# A nanobody at the loop and strands of a DUF6894 protein

How does a binder hold a site that is polar at one end and greasy at the other? Our target, a DUF6894 domain-containing protein from Sphingomonas, presents a short loop that runs from small and polar residues into hydrophobic ones, flanked by strands bearing both charged and nonpolar side chains. A binder must cover the oily surface while leaving the polar groups with partners or with water.

Target sequence (possibly one domain of the protein): MPSYHIELRTHDRVWETLDIDRENQTDLRIEVARFVGELLRDHAGKIWEDKDWRVDVTDQSGLILFVMQLFVTDSAAAIPMRR

Starting nanobody: QVQLQESGGGLVQPGGSLRLSCIASGRTSGLAWMGWFRQVPGKERTFVSGINLESGKTYYVNSVKGRFTISRDRAKNTVYLQMNSLKPEDTAVYYCAAQYGENTGLYWGQGTQVTVSS

Predicted starting complex, target first:
Amino acid sequence: MPSYHIELRTHDRVWETLDIDRENQTDLRIEVARFVGELLRDHAGKIWEDKDWRVDVTDQSGLILFVMQLFVTDSAAAIPMRR
Amino acid sequence: QVQLQESGGGLVQPGGSLRLSCIASGRTSGLAWMGWFRQVPGKERTFVSGINLESGKTYYVNSVKGRFTISRDRAKNTVYLQMNSLKPEDTAVYYCAAQYGENTGLYWGQGTQVTVSS
Repeated sequence: MPSYHIELRTHDRVWETLDIDRENQTDLRIEVARFVGELLRDHAGKIWEDKDWRVDVTDQSGLILFVMQLFVTDSAAAIPMRR
Repeated sequence: QVQLQESGGGLVQPGGSLRLSCIASGRTSGLAWMGWFRQVPGKERTFVSGINLESGKTYYVNSVKGRFTISRDRAKNTVYLQMNSLKPEDTAVYYCAAQYGENTGLYWGQGTQVTVSS
């Protein structure tokens, strides 16, 4: 059964990893999405501190198969102009 | 786009050694992975070895572990494949491949022939 390595990175620092064995690429994508969803649920404040989560999924050759990215940002209206 | 140039292929006797080189040129910033595939006529290209260009982590297909060593010279944008204890079943065209940090697919060199024959 093929193995895949998942890394969640913030500011080029890895803070969570997961290894998954799956035959089906569709199931792999769903599992990665569930992994990210659980991290969002359990660490809801962290995305607002980090602003950016990048998830790389690699196969046994070290090749990147796909990437998930989450971004959050404040509106310019929420940052007062210099007085 | 990255351009890849292989060298170092040739004819060698069983038990011999060869060292392949792959020089990357053109757009080299953002490359995350370089490696080697090989192809026997009538069959698909198969993975041989790879290296993560940031971490230096190396990858090998089981059939070459202990015999082949991948390494890099970051200053020269070059990846090497040292092939020791060569066997007739290692006979193939060896292709260099590269991937950027996104999943943009693989970029390929032109290939170099390795022939292991008595």

Every structure and outcome here comes from computation, and none from a laboratory measurement. Residues are numbered sequentially along each chain, without an antibody numbering scheme.

The target's loop is Gln60, Ser61, Gly62, Leu63 and Ile64. Its strands contribute Arg9, Arg54, Asp56, Thr58, Leu65, Phe66 and Val67. Each mutant is made from the running best and compared with it, and every swap is in the nanobody.

## CDR2 and the target surface it faces

What happens if we change Glu54 to Ser? This CDR2 glutamate only grazes the target's Arg9, and serine removes its charge.

Prediction: The swap is tolerated, with no clear change in the score, and is not kept. Ser54 makes no lasting contact with the target. So faint an interaction probably offers little to lose.

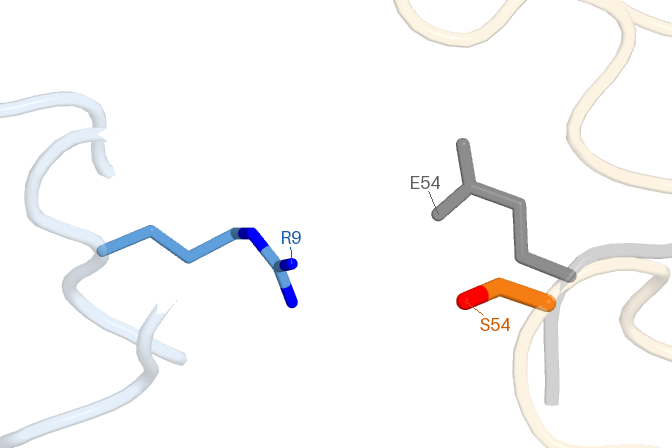
Glu54 to Ser near the target's Arg9, with the old side chain gray, the new one orange and target residues blue, as in all the close-ups. The close-ups each come from a single predicted structure, whose polar contacts are dashed; some don't hold up in repeat predictions, and the text doesn't count them.

What about Glu54 to Asp, which keeps the charge near the target's Arg9 but shortens its reach by one carbon?

Prediction: Predicted binding is essentially unchanged, and Glu54 stays. Asp54 does not settle against the target either, so the starting design seems to depend little on this side chain.

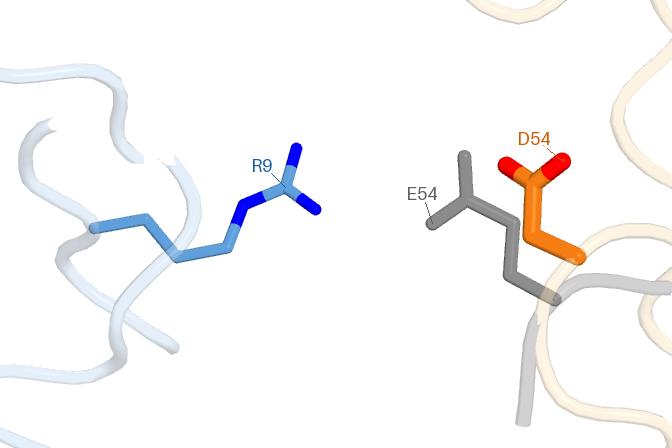
Glu54 to Asp, shown with the target's Arg9.

Tyr59, also in CDR2, lies against the target's Ser61 and Gly62. How does a smaller ring fare if we change Tyr59 to His?

Prediction: This mutant underperforms in silico and is set aside. Its position on the target is too uncertain to read contacts from. Glycine leaves the backbone exposed, and a broad tyrosine ring may cover that flat patch better than a smaller, more polar one.

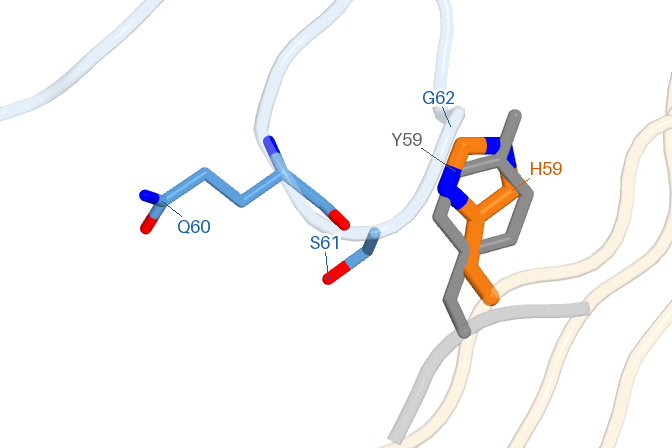
Tyr59 to His beside the target's Gln60, Ser61 and Gly62.

## Around the target's Leu63 and Ile64

Gln99 in CDR3 rests against the target's Leu63 and Ile64 and hydrogen bonds to the backbone of Ile64. With such oily neighbors, what does Gln99 to Leu do?

Prediction: The mutant is predicted to bind far worse, so Gln99 remains. No reliable docking emerges. Leucine's side chain cannot form hydrogen bonds, and it probably leaves a target backbone group covered but unpartnered.

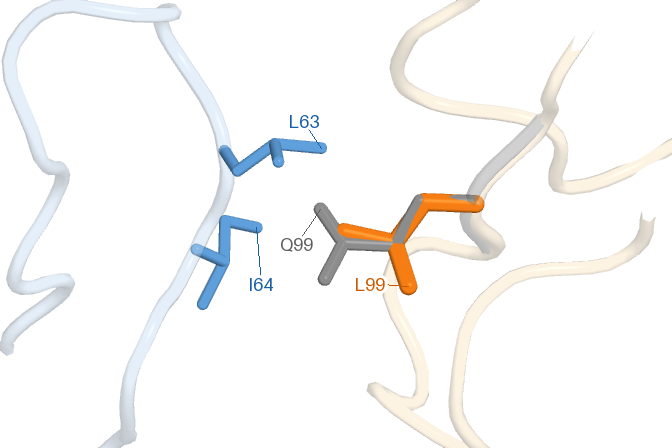
Gln99 to Leu, overlaid on the earlier design's pose with the target's Leu63 and Ile64.

Leu106, further along CDR3, touches the target's Leu63. What follows from changing Leu106 to Tyr?

Prediction: The swap is predicted to be severely damaging and is discarded. The mutant cannot be placed on the target with confidence. A long, rigid aromatic side chain may be too much for the space beside Leu63.

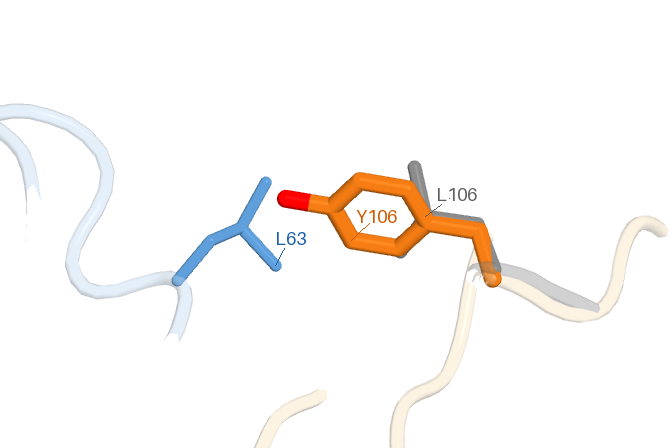
Leu106 to Tyr, overlaid on the earlier design's pose with the target's Leu63.

And Leu106 to Ile, which offers the target's Leu63 the same volume with different branching?

Prediction: The two are about level by the score, and the starting design remains the running best. Ile106 meets Leu63, and the nanobody's framework residue Phe37 now does too, without evident benefit. Size seems to matter more here than branching.

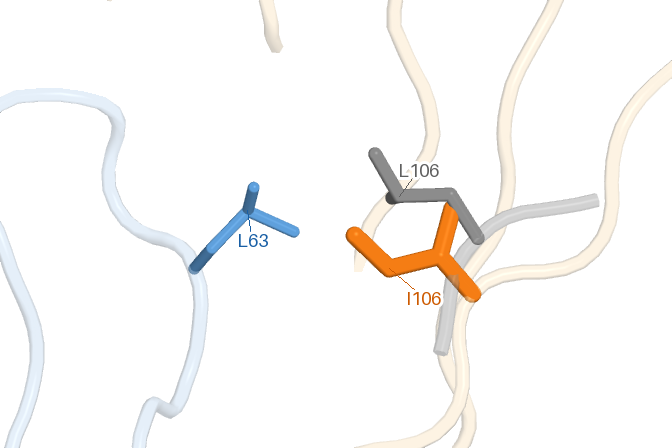
Leu106 to Ile next to the target's Leu63.

Trp33 in CDR1 covers the target's Gly62 and Leu63 and hydrogen bonds to the backbone of Ser61. What if we change Trp33 to Thr, a small residue that can also donate a hydrogen bond?

Prediction: Predicted binding is much weaker, and Trp33 is retained. The model finds no dependable arrangement for the pair. Tryptophan supplies a wide surface and a donor in one rigid piece, and threonine is probably too short for either job.

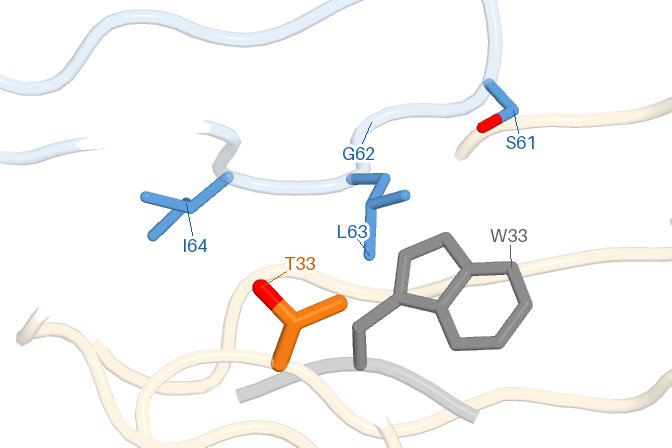
Trp33 to Thr, with the target's Ser61, Gly62, Leu63 and Ile64.

Ala32 in CDR1 has no regular contact with the target, while Leu106 touches the target's Leu63. What do Ala32 to Tyr and Leu106 to Ile do together?

Prediction: The double mutant outperforms in silico and becomes the running best, carrying both swaps forward. Tyr32 reaches the target's Ile64, while the nanobody's Ile106 and Phe37 meet Leu63. Because Ile106 alone made no difference, the gain likely comes from the tyrosine covering nonpolar surface that alanine cannot reach.

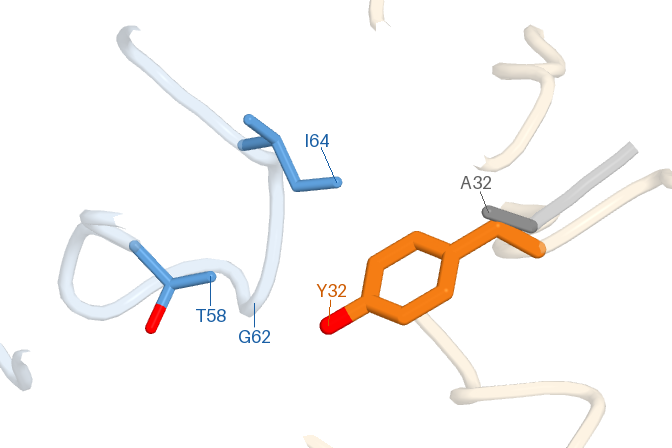
Ala32 to Tyr, shown with the target's Thr58, Gly62 and Ile64.

## The target's strands and the loop between them

Thr104 in CDR3 makes no consistent contact with the target. What is the effect of changing Thr104 to Leu?

Prediction: The swap is predicted to be advantageous and joins the running best. Leu104 nestles against the target's Ile64, Phe66 and Val67. Longer and wholly nonpolar, it plausibly shields this hydrophobic patch from water and extends the interface from the loop onto the strand.

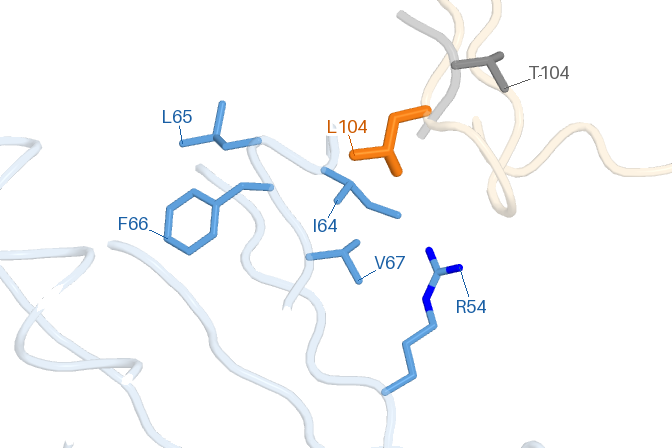
Thr104 to Leu among the target's Arg54, Ile64, Leu65, Phe66 and Val67.

Tyr32 now leans on the target's Ile64, and Tyr59 on its Ser61 and Gly62. What happens with Tyr32 to His and Tyr59 to Ser in one mutant?

Prediction: It is far inferior by the score, and both tyrosines stay. His32 still touches Ile64 and adds a hydrogen bond to the target's Gly62 backbone. Ser59 bonds to the target's Gln60 backbone and touches Ser61, but loses Gly62. The new hydrogen bonds apparently fail to repay the lost ring surface, though this mutant alone cannot divide the blame.

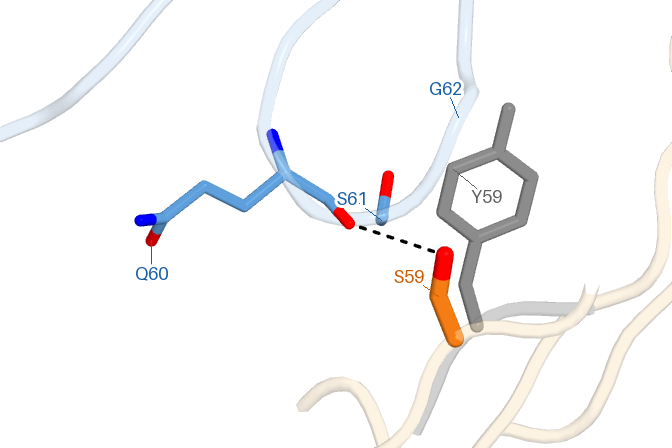
Tyr59 to Ser beside the target's Gln60, Ser61 and Gly62.

Gly101 in CDR3 hydrogen bonds through its backbone to the target's Arg54, and Leu104 sits against the target's Ile64, Phe66 and Val67. How do Gly101 to Asp and Leu104 to Ile fare together?

Prediction: The pair is predicted to bind worse and is dropped. Both positions keep their partners, and Asp101 forms no salt bridge with Arg54. Elsewhere, a salt bridge that the running best has by now formed between the nanobody's Glu54 and the target's Arg9 disappears. That loss, an unpaired charge or isoleucine's shape could each contribute, and we cannot tell them apart.

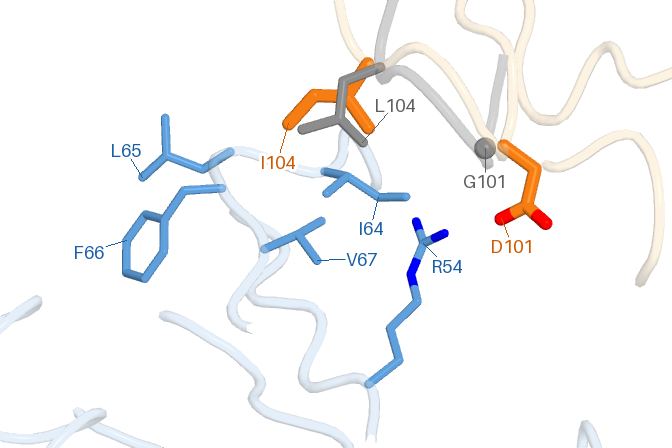
Leu104 to Ile and Gly101 to Asp, with the target's Arg54, Ile64, Leu65, Phe66 and Val67.

Next in CDR3, Glu102 only brushes the target's Arg54. What does shortening it, Glu102 to Asp, bring?

Prediction: The swap is neutral in silico and is not adopted. Asp102 has the same marginal contact, which suggests that neither acid is placed to engage the arginine firmly.

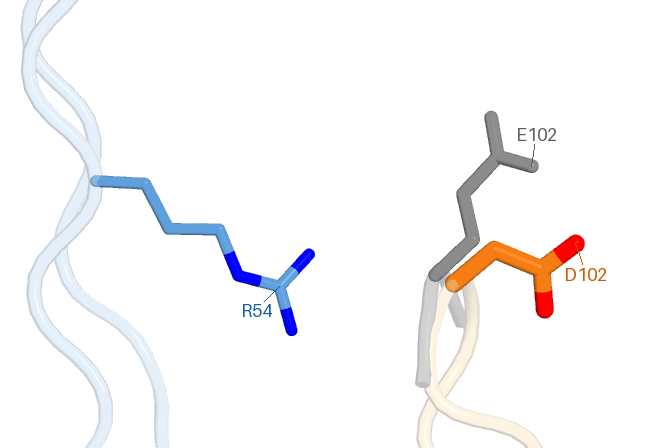
Glu102 to Asp near the target's Arg54.

Tyr32 and Leu104 both contact the target's Ile64, and Leu104 also reaches Phe66 and Val67. What comes of Tyr32 to Pro with Leu104 to Ile?

Prediction: Predicted binding is far weaker, and neither swap is kept. Pro32 is out of touch with the target, and Ile104 holds only Ile64. The nanobody's Ile106 regains a contact with the target's Leu63 that had lapsed, but the Glu54 bridge to the target's Arg9 is lost. Reduced hydrophobic cover is a likely cause, and proline may also distort CDR1, although the two swaps cannot be separated.

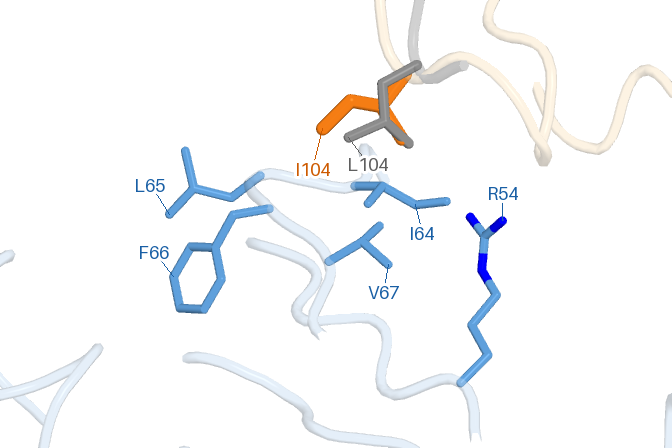
Leu104 to Ile, shown with the target's Arg54, Ile64, Leu65, Phe66 and Val67.

What if Leu104 to Ile is paired with Tyr59 to Asn? The leucine serves the target's Ile64, Phe66 and Val67, and the tyrosine its Ser61 and Gly62.

Prediction: This mutant underperforms by a wide margin in silico and is left behind. Ile104 keeps all three partners, while Asn59 touches the target's Gln60 and Ser61 but leaves Gly62. Again the nanobody's Ile106 meets the target's Leu63, and Glu54 loses its bridge to the target's Arg9. Losing the ring at 59 would fit the histidine result, but isoleucine may share the responsibility.

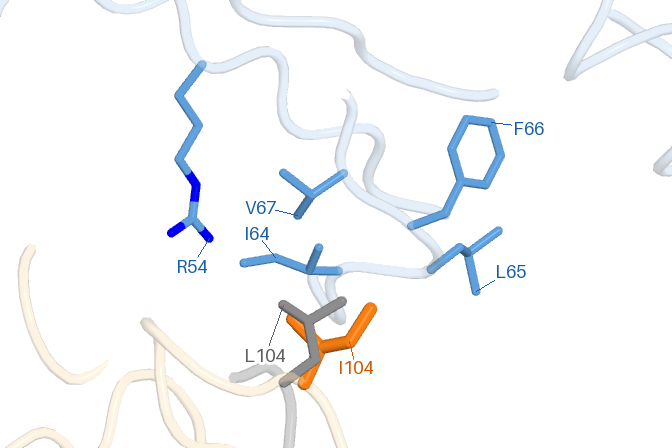
Leu104 to Ile against the target's Arg54, Ile64, Leu65, Phe66 and Val67.

What does Leu104 to Gly do, taking away the side chain that meets the target's Ile64, Phe66 and Val67?

Prediction: The swap is predicted to be damaging, and Leu104 stays. Gly104 has no stable contact, although the backbone of the nanobody's Glu102 gains a hydrogen bond to the target's Arg54. As with threonine, the hydrophobic patch goes uncovered, which supports the idea that leucine helps by burying it.

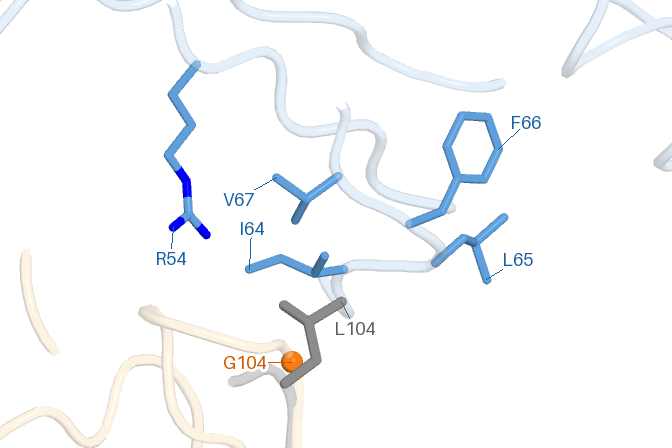
Leu104 to Gly, with the target's Arg54, Ile64, Leu65, Phe66 and Val67.

What does Tyr59 to Ser do by itself, when the ring over the target's Ser61 and Gly62 is all that changes?

Prediction: The mutant is inferior by the score and is not carried forward. Ser59 again bonds to the target's Gln60 backbone and touches Ser61 while leaving Gly62, so the ring seems worth more than that bond. The drop is smaller than when His32 accompanied it, implying that histidine at 32 had a cost of its own.

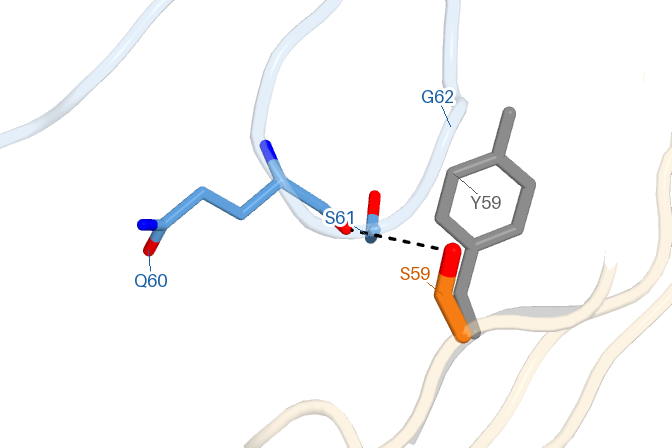
Tyr59 to Ser, shown with the target's Gln60, Ser61 and Gly62.

Gly101 reaches the target's Arg54 only through a backbone hydrogen bond. What happens when we change Gly101 to Tyr?

Prediction: The mutant is predicted to bind better and becomes the running best. Tyr101 keeps the backbone bond, lies against the target's Arg9, Arg54, Asp56 and Ile64, and adds hydrogen bonds to Arg54 and Asp56. The backbone of the nanobody's Glu102 also bonds to Arg54. Tyrosine probably suits this mixed surface because its ring can rest on arginine and isoleucine while its hydroxyl finds polar partners, a combination aspartate cannot offer.

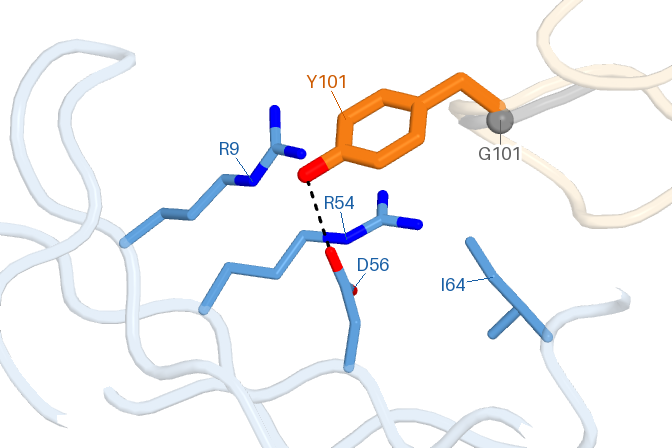
Gly101 to Tyr among the target's Arg9, Arg54, Asp56 and Ile64.

## The whole interface

The best design overall carries Ala32 to Tyr, Gly101 to Tyr, Thr104 to Leu and Leu106 to Ile. It is predicted to bind far better than the start, with moderate confidence in the modelled interface.

Final nanobody: QVQLQESGGGLVQPGGSLRLSCIASGRTSGLYWMGWFRQVPGKERTFVSGINLESGKTYYVNSVKGRFTISRDRAKNTVYLQMNSLKPEDTAVYYCAAQYYENLGIYWGQGTQVTVSS

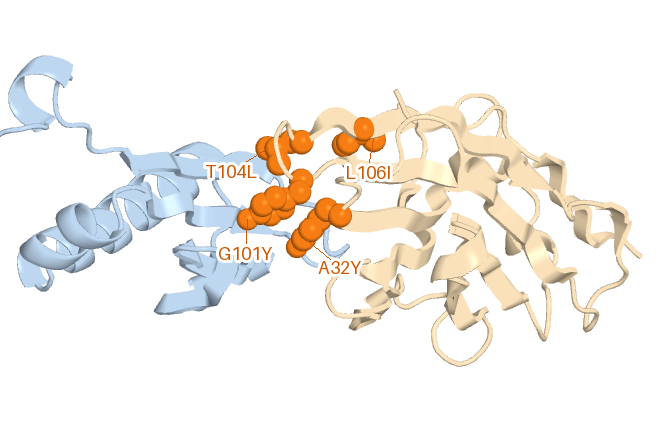
The final complex, with the target pale blue, the nanobody pale orange and the side chains that differ from the start as orange spheres.

So what does this target want? Along its loop, the predictions favor broad rings and partners for the backbone: the nanobody's Trp33 and Tyr59 over the target's Ser61 and Gly62, and Gln99 bonded to the target's Ile64 backbone. The framework's Phe47 and Phe37, never varied, touch the target's Ser61 and Leu63 respectively.

Around the target's Ile64, they favor reach and nonpolar surface: tyrosine at nanobody position 32, leucine at 104 extending to the target's Phe66 and Val67, and tyrosine at 101 spanning to its Arg9, Arg54 and Asp56. Position 106 accepts leucine or isoleucine. The acids at nanobody positions 54 and 102 tolerated the swaps tried, though Glu54 was varied only before its salt bridge appeared.

The predictions argue against shrinking the rings at 32, 33 or 59, placing leucine at 99 or tyrosine at 106, and stripping the side chain from 104. Isoleucine at 104 and aspartate at 101 are suspect, but neither was tried alone. At this site, the predictions favor hydrogen bonds that come with well-fitted surface over those gained by giving surface up.